The surface covered by this antibody Fv spanned helices, strands and connecting loops of a KH domain-containing protein from a Candidatus Bathyarchaeota archaeon. It mixed exposed hydrophobic side chains with charged ones, most of them basic.

Target sequence: MERVVNVVREVAYAIVGPNKVKVEHSEGNQTLLITLRAVDRKSAGLLIGKNGRIISAIRVIAQVVGQSVNRTMKVVVEVFTEGNRA

Starting heavy and light variable domains: VH: EVKLEESGGGLVQAGGSMKLSCVASGFNFRDYLFNWVRQSPEKGLEWVAEINDKRFGYATHYAESVKGRFSISRDDSRSTVYLQMNNLRAEDTGIYYCTRRSFYTPFQNTYWGQGTSVTVSS VL: DIVLTQSPASLAVSPGQRATISCRPSESVDDNLDSFMNWFQQKPGQPPKLLIYASEFLKSGVPARFTGSGSGTDFSLNIHPMEEDDIAMYFCQQLSPGGMTFGGGTKLEIK

Residues are numbered sequentially along each chain, not by an antibody convention. All structures and binding effects described here were computed, and none was measured. Each variant was made from the working design, the best one found up to that point.

The first variant combined heavy Gly26Gln with light Leu33Arg and was predicted to impair binding. Heavy Gly26 had only grazed target Ala86, whereas light Leu33 had rested against a target helix at Arg59, Val60 and Gln63. The variant could not be placed reliably, but an arginine beside target Arg59 may have traded hydrophobic contact for repulsion.

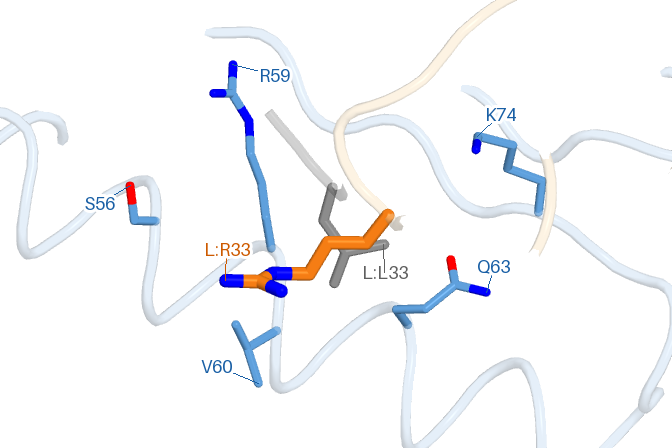
Light Leu33Arg near target Arg59, Val60 and Gln63, with the old side chain gray, the new one orange and target residues blue. These views use one predicted model apiece and draw its polar contacts as dashes; the discussion ignores those that don't recur across predictions.

Light Glu56Ala with light Phe57Glu was strongly disfavored by the calculation. Light Glu56 had hydrogen-bonded to the target backbone from Asn29 to Thr31, while light Phe57 lay across target Ser26, Gly28, Thr31 and Leu33. No dependable complex emerged, plausibly because a polar anchor and its neighboring ring were removed together.

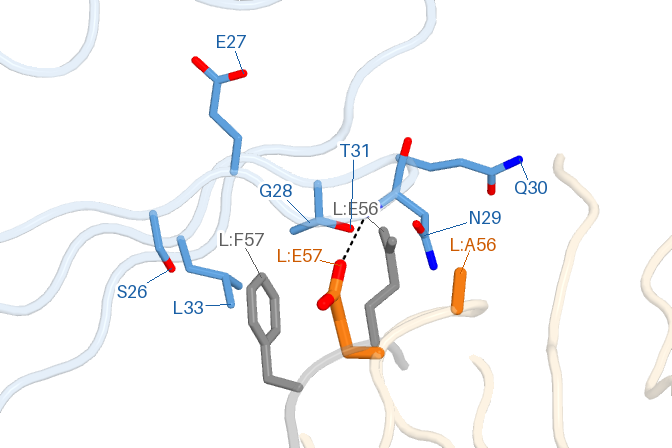
Light Glu56Ala and Phe57Glu beside target Ser26 through Thr31 and Leu33.

Heavy Tyr104Ile and light Phe36Gly made the antibody far less likely to bind, by the model. The tyrosine had touched target Ala44, Ile48 and Val79 and paired its backbone with that of Val79; the phenylalanine had covered target Val76. The new binding geometry was uncertain, and either lost ring could have been responsible.

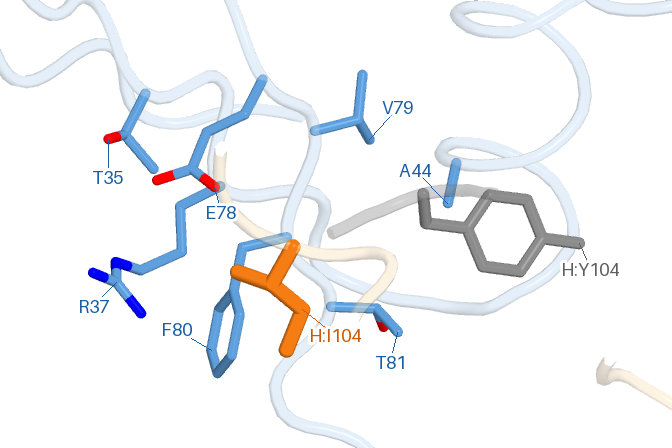
Heavy Tyr104Ile, overlaid on the earlier pose, near target Ala44, Val79 and Phe80.

The pairing of heavy Thr105Gly and Gln108Arg was predicted to improve binding and became the working design. Heavy Gln108 had hydrogen-bonded to target Glu78. Arginine made a salt bridge there and a hydrogen bond to target Thr35, although it approached the like charge of target Arg37. Glycine gave up the threonine's backbone bond to target Val79 and its contact with Phe80, and heavy Pro106 replaced heavy Phe107 against target Glu78. The charge pair is an attractive explanation, but neither mutation was tested alone.

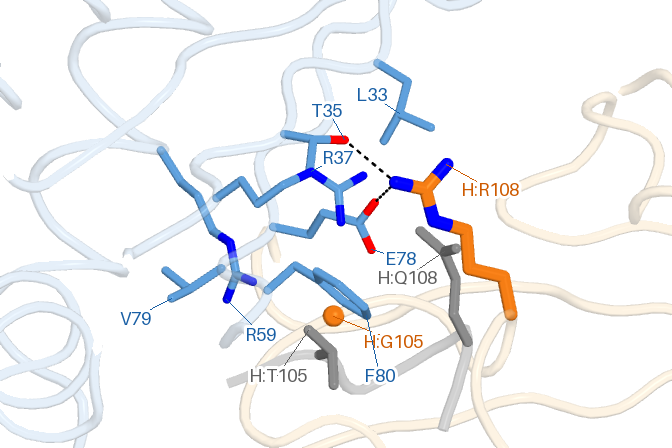
Heavy Gln108Arg and Thr105Gly among target Thr35, Arg37, Glu78 and Val79.

Heavy Gly105Ser with light Leu33Phe was inferior by the score. Serine gained a hydrogen bond to target Glu78, and phenylalanine kept target Val60 and Gln63 but lost Arg59. The antibody also shifted, breaking the bond from heavy Arg108 to target Thr35. The new contacts apparently did not repay this rearrangement.

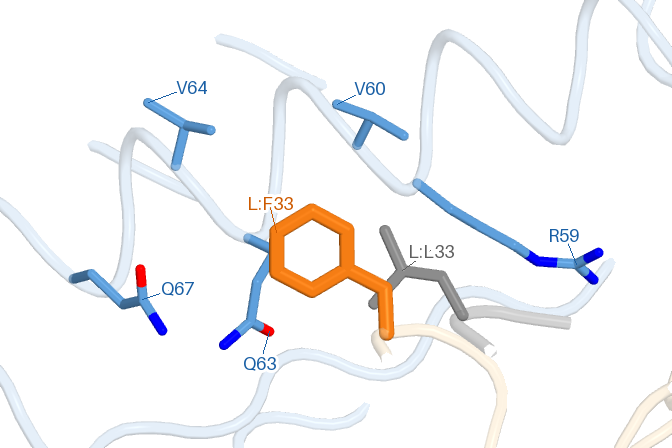
Light Leu33Phe beside target Arg59, Val60 and Gln63.

Light Phe57Gln, made alone, was predicted to be very harmful. The ring had covered target Ser26, Gly28, Thr31 and Leu33, and without it no reliable pose was found. A flat aromatic face can lie closely against small residues and exposed backbone, a fit that flexible, polar glutamine probably could not reproduce.

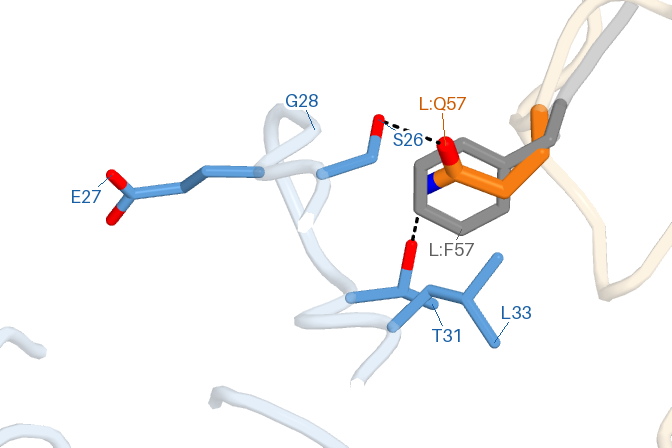
Light Phe57Gln facing target Ser26, Gly28, Thr31 and Leu33.

With heavy Asp31Asn and light Phe57Leu, the antibody was much less likely to bind, by the model, and its placement was unresolved. Asparagine removed the charge that had paired with target Arg41. Leucine kept light position 57 hydrophobic, which suggests that hydrophobicity could not substitute for the ring, although the lost salt bridge confounds that inference.

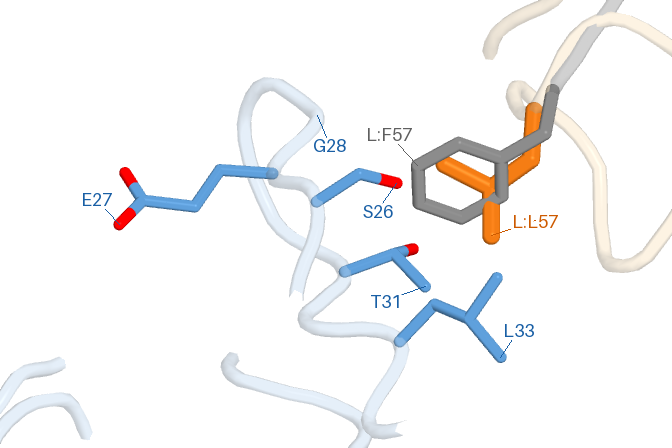
Light Phe57Leu near target Ser26, Gly28, Thr31 and Leu33.

The calculation disfavored heavy Pro106Lys. Proline had rested against target Glu78, but lysine brought its positive charge near target Arg59 instead of pairing with the glutamate. Light Leu33 also lost target Arg59, and light Asp34 lost its bond to target Ser56. Repulsion and a looser loop may both have contributed.

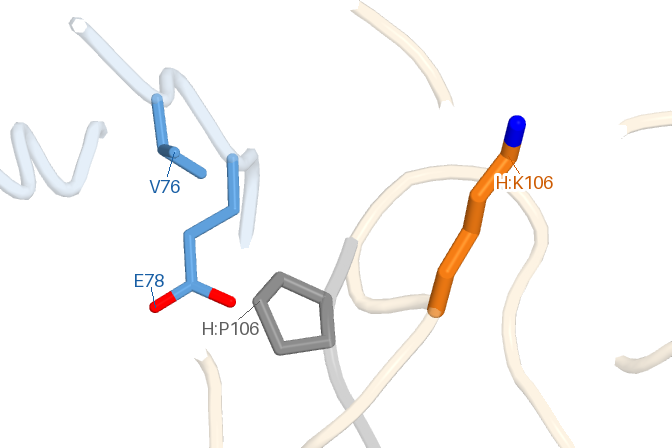
Heavy Pro106Lys with target Val76 and Glu78.

Heavy Asp31Asn, now paired with light Phe57Asp, was predicted to impair binding severely. The charge facing target Arg41 was again removed, and a short carboxylate replaced the ring that had covered target Gly28 and Leu33. No trustworthy structure resulted, but the cost of burying a charge there would fit the outcome.

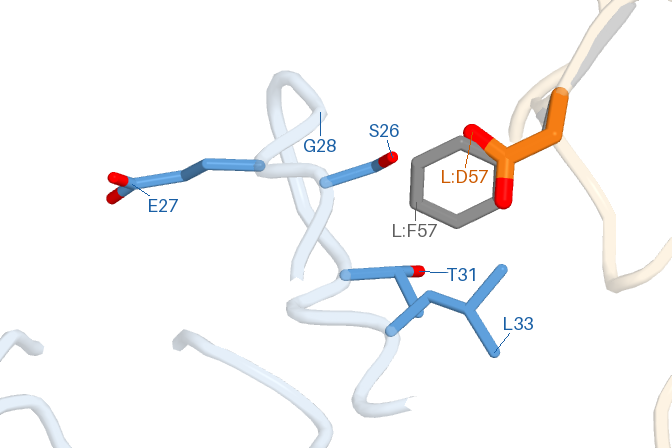
Light Phe57Asp, overlaid on the earlier pose, near target Ser26, Glu27, Gly28 and Leu33.

Heavy Arg108Leu with light Asp34Phe was far inferior by the score. The arginine had engaged target Glu78 and Thr35, and the aspartate target Arg59 and Ser56. Hydrophobic replacements could supply neither the salt bridges nor the side-chain hydrogen bonds, which probably explains why no convincing complex formed in the model.

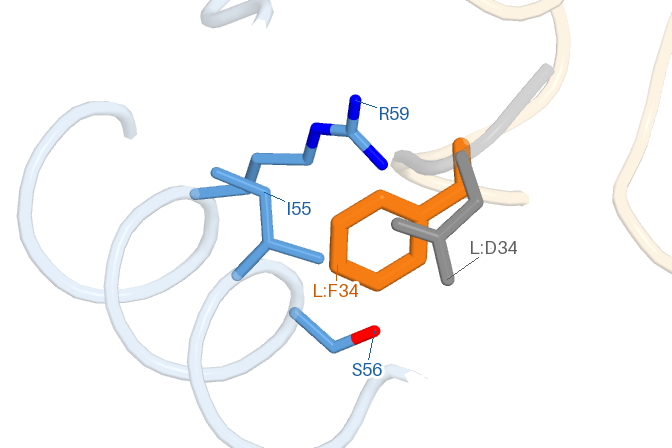
Light Asp34Phe, overlaid on the earlier pose, beside target Ile55, Ser56 and Arg59.

Heavy Phe103Leu was predicted to be harmless but offered no gain and was not kept. The ring's contact with target Ile48 disappeared, leucine found no lasting partner, and heavy Pro106 moved from target Glu78 to Phe80. This aromatic contact therefore seemed dispensable.

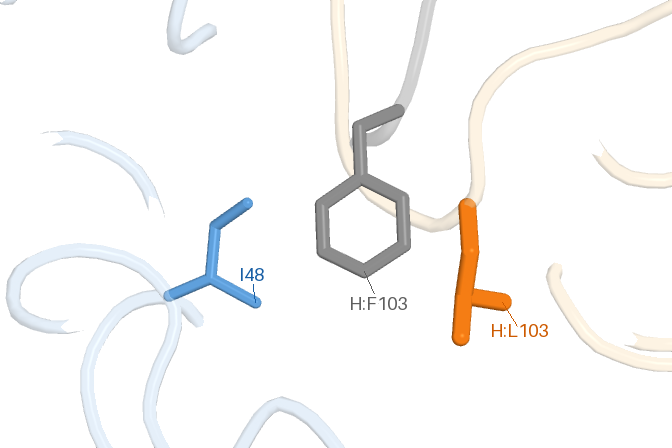
Heavy Phe103Leu beside target Ile48.

Light Leu33Pro was favored by the calculation and entered the working design. Proline touched the same target residues as leucine: Arg59, Val60 and Gln63. The differences lay elsewhere, as heavy Phe107 regained target Val76 and bonded through its backbone to Glu78, while heavy Pro106 moved from target Glu78 to Phe80. Proline may have steadied the first light-chain binding loop, since its own contacts do not explain the gain.

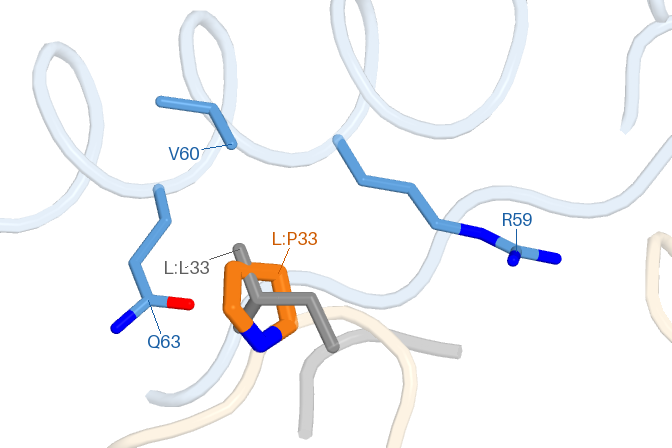
Light Leu33Pro against target Arg59, Val60 and Gln63.

Heavy Pro106Ile was predicted to be harmful. Proline had by now settled against target Phe80 and Asn84, whereas isoleucine only brushed target Glu78 and Val79, and the neighboring heavy Phe107 lost its backbone bond to target Glu78. With both a charged and a hydrophobic replacement disfavored, proline's constraint on the backbone seemed to matter.

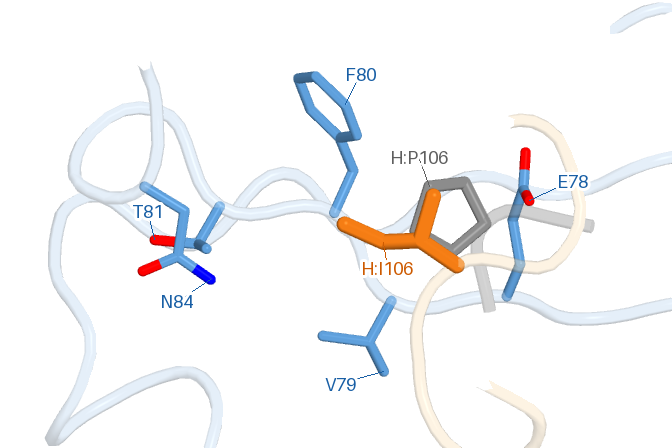
Heavy Pro106Ile near target Glu78, Val79, Phe80 and Asn84.

Together, light Asp30Asn and Pro97Ile were superior by the score, and both were carried forward. Light residue 30 stayed against target Lys74 but exchanged a backbone bond to target Gln63 for a bond to the backbone of target Thr72. Isoleucine just reached target Ser56, where proline had made no stable contact. Light Val29 also met target Lys74, and light Ser71 bonded to target Gln30. The light chain may have seated more fully, though neither mutation can take sole credit.

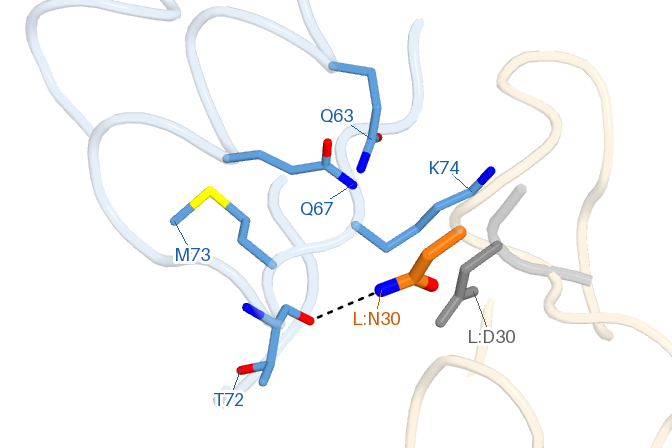
Light Asp30Asn among target Gln63, Thr72 and Lys74.

Heavy Tyr32Leu with light Tyr53Phe was predicted to be neutral, and the working design stayed as it was. Leucine lost the tyrosine's contact with target Asn84, while phenylalanine settled onto target Leu33, which light Tyr53 had only skimmed. The effects may have cancelled, or both may have been small.

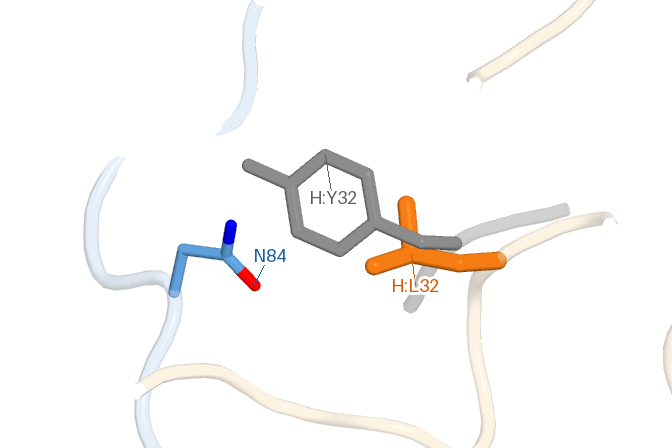
Heavy Tyr32Leu beside target Asn84.

Heavy Phe107Asn with light Ser96Gly was more likely to bind, by the model, and both mutations were kept. The phenylalanine had touched target Val76 and Glu78, yet asparagine held no persistent contact, nor did light residue 96 before or after. Heavy Pro106 left target Phe80 and took up Val76, heavy Phe103 regained target Ile48, and heavy Asp31 bonded to target Asn84. Contacts at the mutated positions do not explain the result; an indirect effect on loop shape is possible.

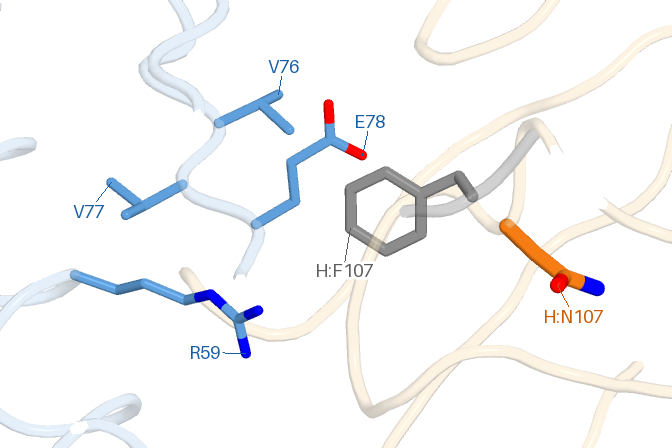
Heavy Phe107Asn near target Arg59, Val76 and Glu78.

This variant was the best overall, far superior to the start by the score and with a confidently predicted interface. It carried heavy Thr105Gly, Phe107Asn and Gln108Arg, together with light Asp30Asn, Leu33Pro, Ser96Gly and Pro97Ile.

Final sequences: VH: EVKLEESGGGLVQAGGSMKLSCVASGFNFRDYLFNWVRQSPEKGLEWVAEINDKRFGYATHYAESVKGRFSISRDDSRSTVYLQMNNLRAEDTGIYYCTRRSFYGPNRNTYWGQGTSVTVSS VL: DIVLTQSPASLAVSPGQRATISCRPSESVNDNPDSFMNWFQQKPGQPPKLLIYASEFLKSGVPARFTGSGSGTDFSLNIHPMEEDDIAMYFCQQLGIGGMTFGGGTKLEIK

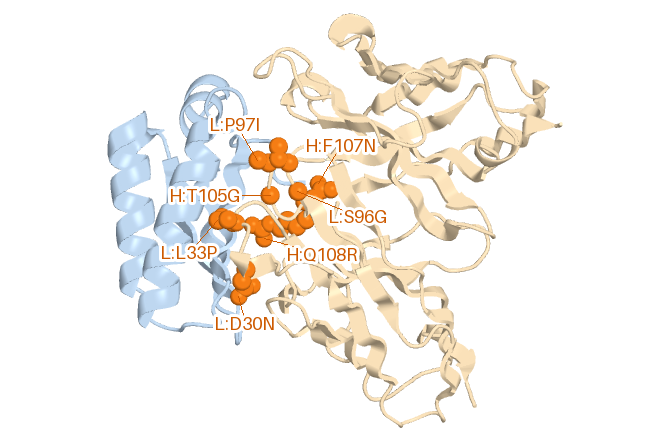
The final complex, with the target pale blue, the antibody pale orange and side chains that differ from the start as orange spheres.

Against this target, the predictions most clearly favored an aromatic ring at light 57, lying over target Ser26 to Gly28, Thr31 and Leu33, with light Glu56 bonded to the adjacent target backbone. They also favored designs with complementary charges: light Asp34 at target Arg59, heavy Asp31 at target Arg41 and heavy Arg108 at target Glu78, although none was tested in isolation. Proline was preferred at light 33, against the target helix, and at heavy 106, against the strand bearing target Val76 and Glu78. Light Asn30, bonded to target Thr72, and heavy Gly105 and Asn107 each belonged to a favored pair.

The predictions argued against replacing light Phe57 or heavy Pro106, bringing positive charge near target Arg59, exchanging the salt-bridging residues for hydrophobic ones, or removing the rings of heavy Tyr104 and light Phe36 together. The rings at heavy 103 and 107, by contrast, each appeared replaceable.